# Mutating a minibinder against a nucleotidyl transferase domain

The target is a polymerase nucleotidyl transferase domain-containing protein from Candidatus Acetothermia bacterium.

Target sequence: MGTSLAERREQCAAALERALELAISRLAELPEVEKLVVFGSYQRGSRDLFTDLDLLVVIRSTEGFLERMQRLYGLLAGTGVDLDLFAYTPEEIEENMSRPFFRRILAEGEVIHEKRG

Starting binder: MEIELYPGFIKGLKNKEKFEITLNLKNGGYIRIKIYYDEKEDEYKLKLSSKNISKEEVDEFFKKAIEELEKLK

Modelled complex:
């Protein structure tokens, strides 16, 4: 660990910002993607080696879970950072709004894309 | 295929406390699916993580992961 924490943080911040820009550009083009929310440590300002990009994707889909995730991870390939993707349909979000995890994301997360409706 | 997911959860996975598939790449990249029981929330959780992976590698990984997860059904 020879590199200073400040230098490492700056490198991680640049990678995380680029990954977020890519995620927005690739997912926002899909008409079935209704909302993108960044949350977790990145949203709270963390920018070190342990910072993941936590992304909630609200997406209309009839695909099964793994098919949906495969498609979305394929679209986000090449981000260069750890990526935690949580892809739910609007109905799944509505059904689970009472769970602590969903409440936290919806209360603390930053909406970075939302389809006009 | 009907899997209900809540922040990385899979319902119906009763007999596995942990399931993990990882594809590690020569460039230090990876893609991983992990299913584990969270005793604090009393629910199974699923986490997908990736770094420096191509679309072709994503497709290869998920093809294998689907085969392995179907053995759990």

All structures and binding outcomes here are computer predictions, not measurements.

## The third strand and the helix

Step 1 applies E43R/K47D to the starting binder, the first reference. Binder E43 forms a salt bridge with target R99, and K47 pairs with target D52 and D84. Interaction is predicted to be disfavoured. No reliable pose emerges, probably because both reversals put like charges together.

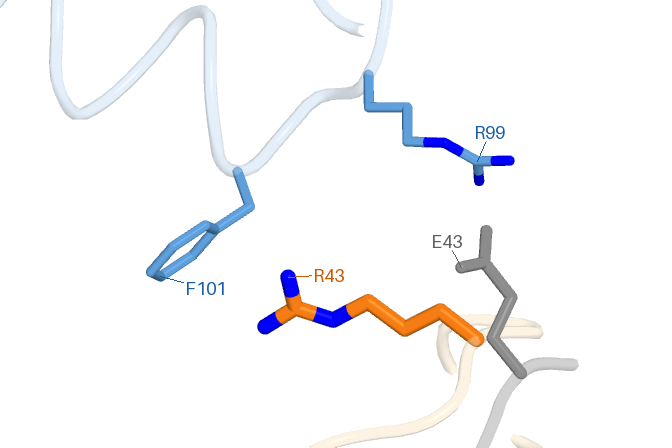
E43R overlaid near target R99 and F101, with the old side chain gray, the new one orange and target residues blue. Here and below, any dashes link polar atoms that lie close in one sampled model; some don't hold up in repeat predictions, and the text doesn't count them.

Step 2 is S49Q/F62L. Binder S49 hydrogen-bonds to target D84, while F62 lies against target L66, M69, Q70 and Y73. The variant is predicted to lose much affinity, and its placement is uncertain. Glutamine may be too long, or leucine too small to replace the ring.

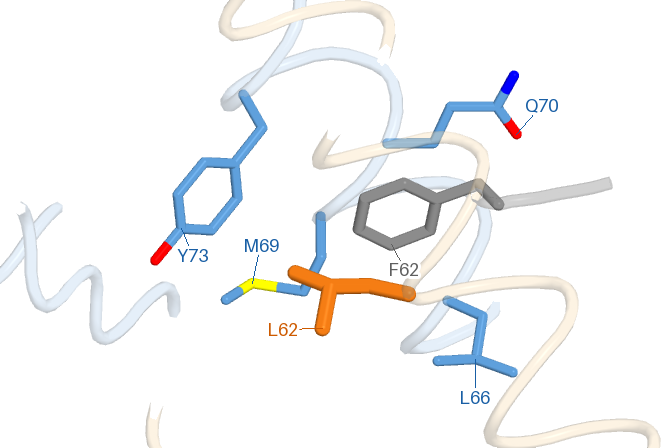
F62L overlaid near target L66, M69, Q70 and Y73.

## The loops and their neighbours

Step 3 tries E4P/L5P in the N-terminal loop, where E4 has no stable partner and L5 touches target F65. All told, modelled binding is far stronger, and this becomes the reference. P4 meets target Y88, P5 grazes target N96, and binder Y6 takes over at F65. The prolines may stiffen the loop in a useful shape, though their shares cannot be separated.

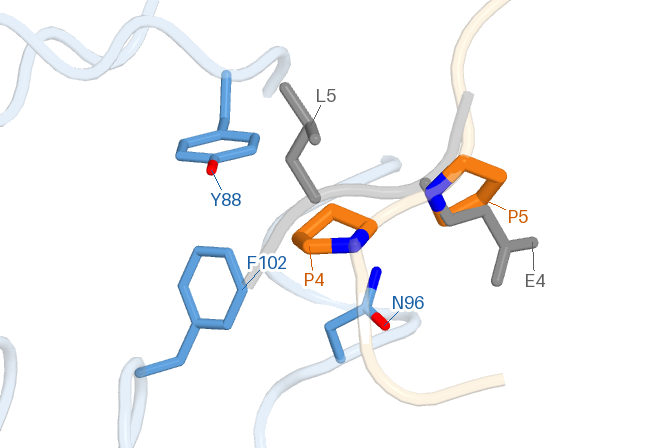
E4P and L5P with target Y88, N96 and F102.

Step 4 is E41R/K55H. Loop residue E41 makes no lasting contact, and helix residue K55 rests on target G74. Interaction is predicted to be strongly disfavoured. Both positions keep their roles, so local contacts explain little, but binder K47 loses its salt bridge to target D84 and binder N52 its backbone bond to target T79.

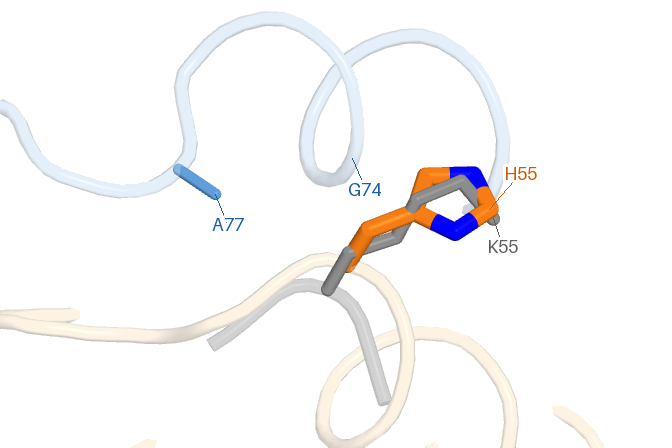
K55H with target G74 and A77.

In step 5, P7D/N52Y replaces a proline that brushes target F65 and an asparagine whose backbone bonds to target T79. Expected affinity falls sharply. Neither newcomer holds a contact, and binder L48 leaves target M69. The original residues may help set the shapes of their loops.

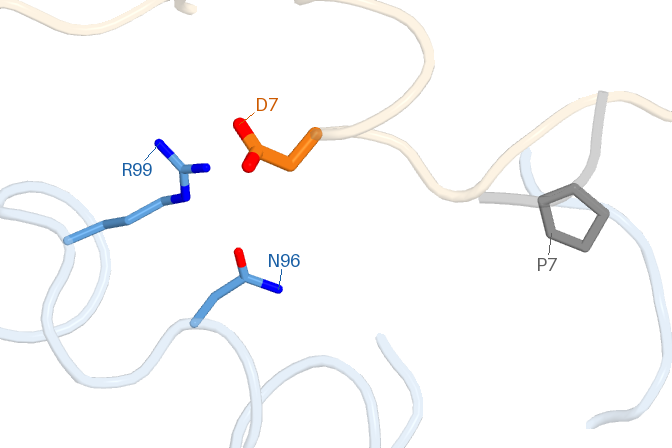
P7D with target N96 and R99.

Step 6, P5A/E43K, changes two residues that only skim target N96 and R99, respectively. Overall, computed binding is far weaker, with no dependable pose. Alanine may loosen the loop, and lysine, like arginine earlier, may repel R99.

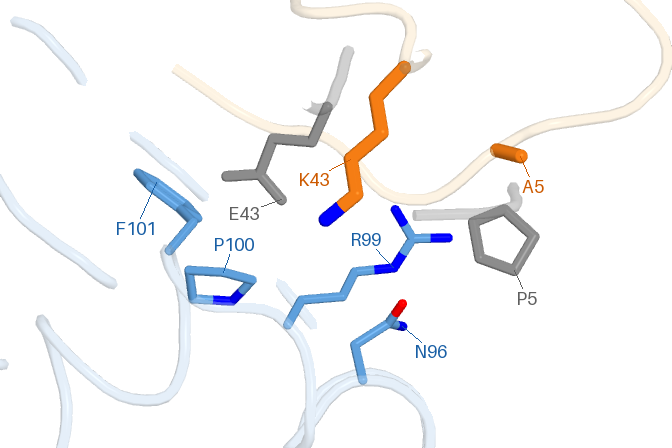
P5A and E43K with target N96, R99, P100 and F101.

## Around the target's F65–G74 helix

Step 7 is L48Q/I66E. On the third strand, L48 contacts target M69 and Y73, also bonding to Y73 through its backbone; helix residue I66 touches target L66. Interaction is predicted to be heavily disfavoured, and the model cannot place the binder reliably. Polar groups probably suit this greasy surface poorly.

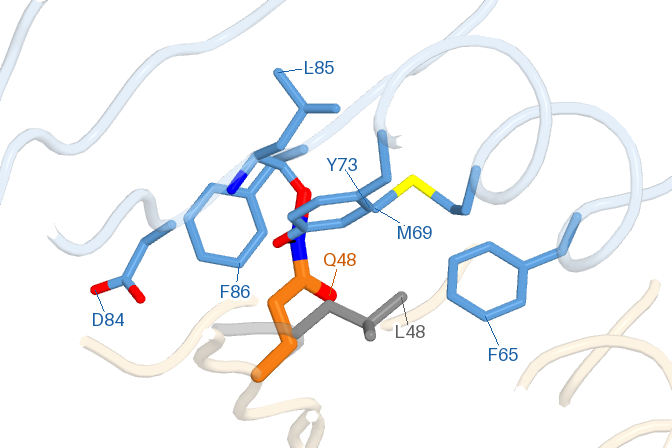
L48Q with target F65, M69, Y73 and L85.

Step 8 brings Y6E/V58S. Binder Y6 covers target F65 and L66, and V58 sits against target Q70, Y73 and G74. The variant loses a great deal of predicted affinity. E6 still reaches F65 but approaches the like-charged target E92, while S58 only grazes the target. Repulsion and thinner packing could both contribute.

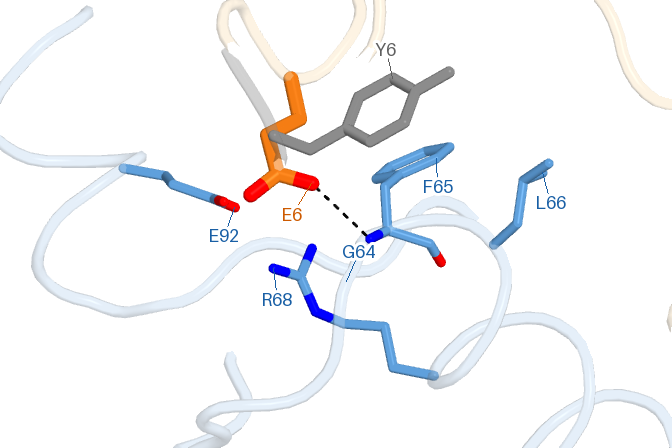
Y6E with target F65, L66 and E92.

Step 9, Y6F/K55E, removes the hydroxyl from that tyrosine and reverses the charge beside target G74. On balance, modelled binding is weaker. F6 retains only target F65, and E55 skims target A77 and G78. Binder L48 also loses its hold on target M69 and its backbone bond to Y73, suggesting a less well-seated strand.

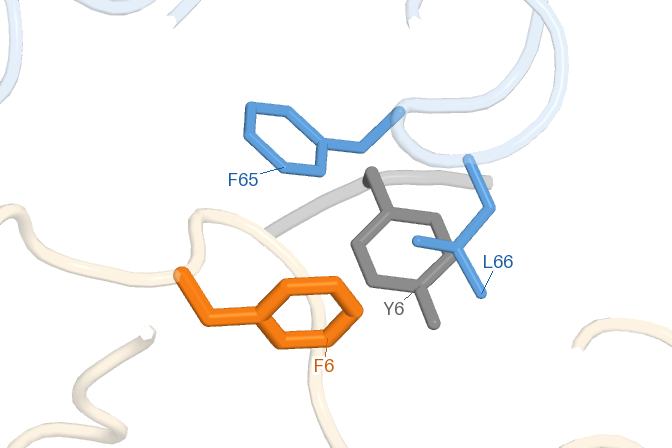
Y6F with target F65 and L66.

Step 10 combines P7E/V58S, altering the light contact with target F65 and the valine against target Q70, Y73 and G74. Interaction is predicted to be greatly disfavoured. E7 finds no partner, S58 makes only glancing contact, and binder F62 leaves target L66. Both V58S variants suggest a need for nonpolar bulk, although neither isolates it.

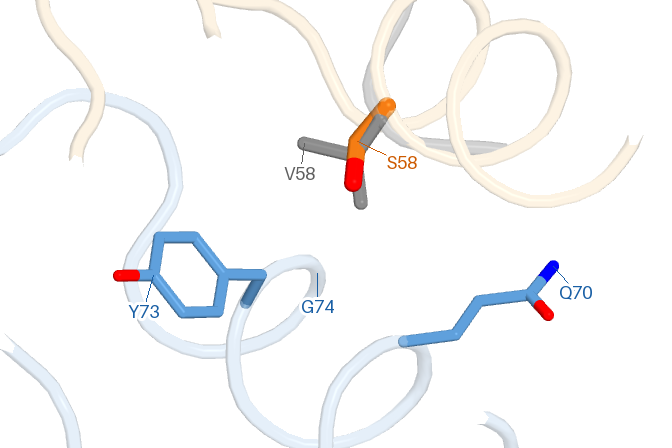
V58S with target Q70, Y73 and G74.

Step 11 is K51E/F62I. Strand residue K51 lies along target G80, V81 and D82, and F62 spans target L66, M69, Q70 and Y73. Computed affinity drops steeply, and no convincing pose remains. Glutamate may repel D82, while isoleucine, like leucine, may not fill the ring's space.

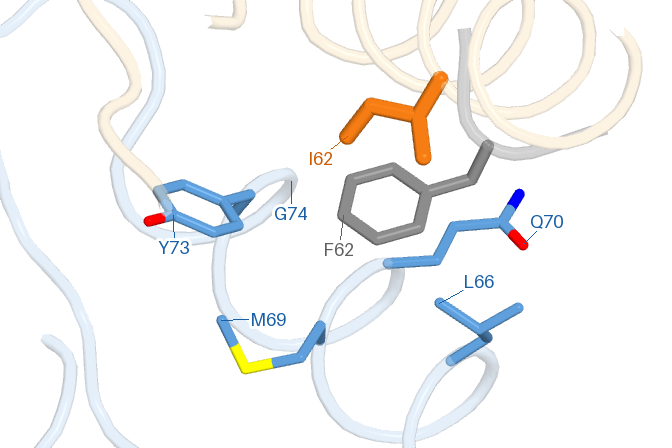
F62I with target L66, M69, Q70 and Y73.

Step 12, N52F/K55F, puts rings at the backbone link to target T79 and the contact with target G74. The variant is expected to bind more weakly. F55 adds target A77, but F52 merely brushes target D82. Binder Y30 loses D82 and binder K47 its salt bridge to target D84, which may outweigh the added packing.

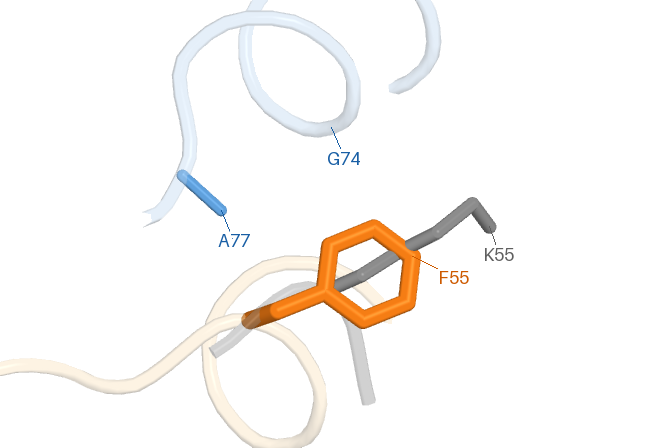
K55F with target G74 and A77.

Step 13 is Y6L/I53L. Binder Y6 contacts target F65 and L66, and the I53 backbone bonds to target G78. Interaction is predicted to be disfavoured. L6 keeps F65 and L53 keeps the bond, but binder Y30 and S50 part from target D82 and Y73, respectively. The cost may therefore be indirect.

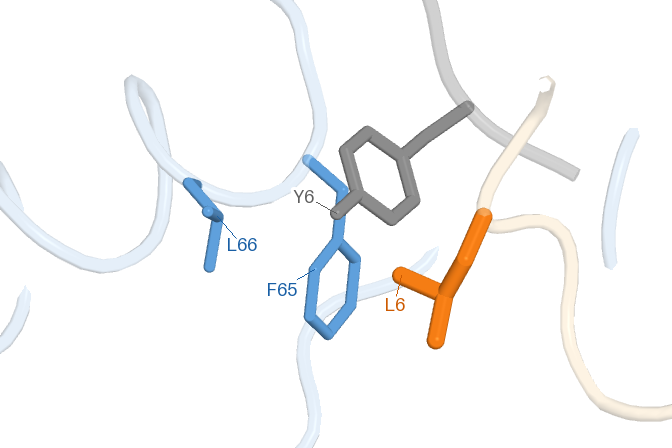
Y6L with target F65 and L66.

## The third strand and the N-terminus

Step 14 introduces L46F/L48I, where the two leucines meet target F65 and target M69 and Y73, respectively. The variant gains predicted affinity and is carried forward as the reference. F46 reaches target Y88 as well as F65, while I48 preserves leucine's contacts. The larger ring may fill more space, and isoleucine suits strands; either could help.

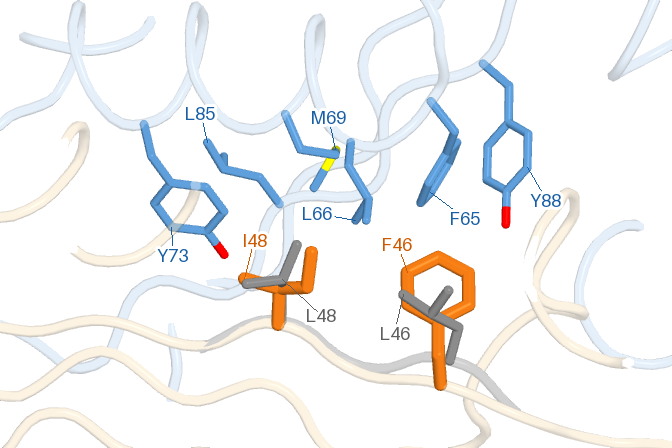
L46F and L48I with target F65, M69, Y73 and Y88.

Step 15 is Y6P alone, replacing the tyrosine against target F65 and L66. All told, modelled binding is much stronger, making this the new reference. P6 contacts target F65, Y88 and E92. Binder P5 gives up a backbone bond to Y88, but binder M1 gains target I105, and I3 gains target F86 and Y88. Unlike the earlier replacements here, proline constrains the backbone, which probably steers the N-terminus onto this hydrophobic patch.

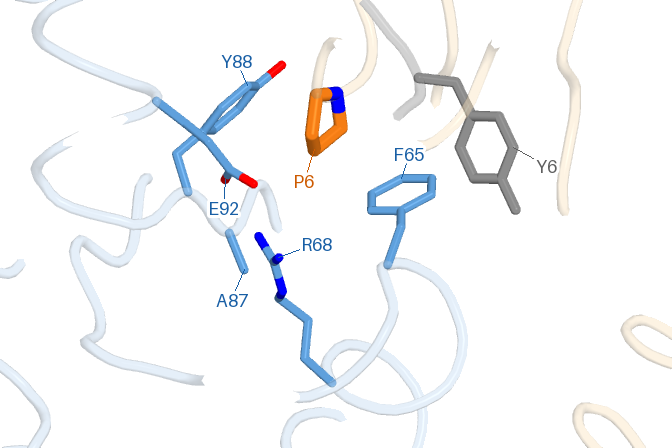
Y6P with target F65, Y88 and E92.

Step 16 tries I3L/I48S. Binder I3 nestles among target F86, Y88 and F101, and I48 meets target M69 and Y73. Interaction is predicted to be strongly disfavoured. L3 trades Y88 for target F39 and I105. S48 adds hydrogen bonds to target Y73 and L85 but loses M69. Together with L48Q, this suggests that polar bonds cannot replace nonpolar packing here.

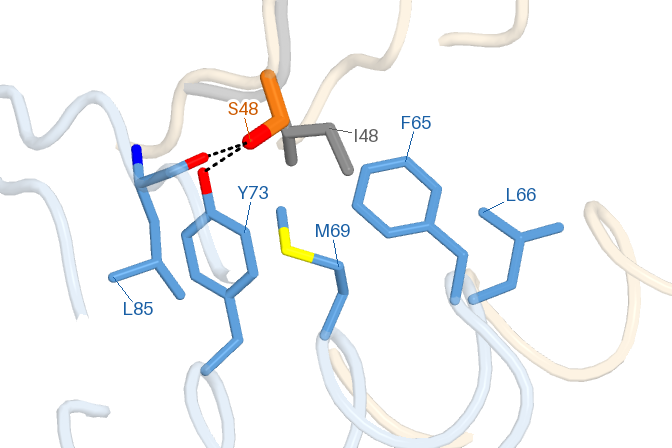
I48S with target M69, Y73 and L85.

Step 17, I3A/I53M, changes the isoleucines at target F86, Y88 and F101 and at the backbone bond to target G78. Predicted affinity falls. M53 keeps the bond, but A3 no longer reaches Y88, and binder I31 leaves target Y73. Alanine may be too small for the aromatic patch.

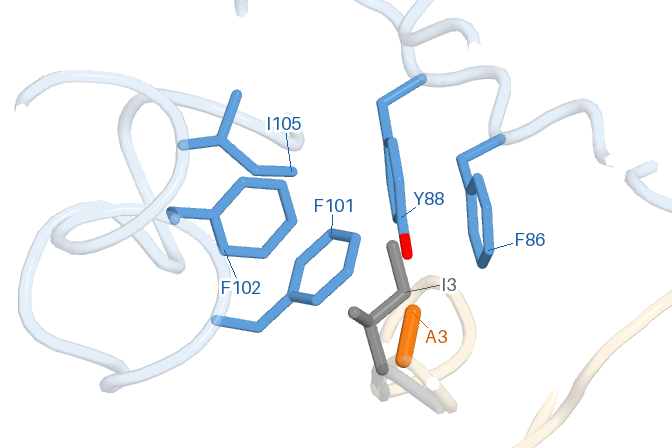
I3A with target F86, Y88 and F101.

## What the target wants

The best design carries E4P/L5P/Y6P/L46F/L48I. It has a confidently modelled interface and is predicted to bind far more strongly than the starting binder.

Final binder: MEIPPPPGFIKGLKNKEKFEITLNLKNGGYIRIKIYYDEKEDEYKFKISSKNISKEEVDEFFKKAIEELEKLK

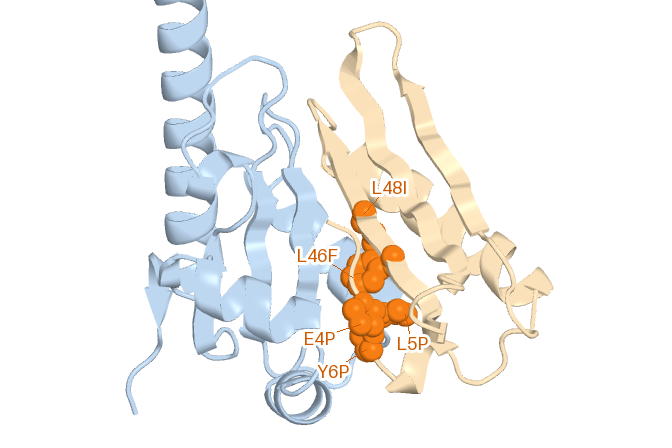
The final complex, target pale blue and binder pale orange, with mutated side chains as orange spheres.

The predictions favour a proline-rich N-terminal loop that lays binder I3, P4 and P6 across target F65, F86, Y88 and F101. Only Y6P was tested alone, so the other preferences are inferred from pairs.

The target's F65–G74 helix appears to want nonpolar partners: aromatic rings at binder 46 and 62, and aliphatic side chains at 48, 58 and 66. Around this core, the predictions favour an acid at binder 43 for target R99, lysines at 47 and 51 near the target's aspartates, and hydroxyls at 30 and 49 for target D82 and D84. Backbone bonds from binder 50, 52 and 53 to target L83, T79 and G78 secure the edge.

The predictions argue against reversing those charges, shrinking I3 or F62, making the core polar, putting acids at binder 6 or 7, or placing bulky rings at 52.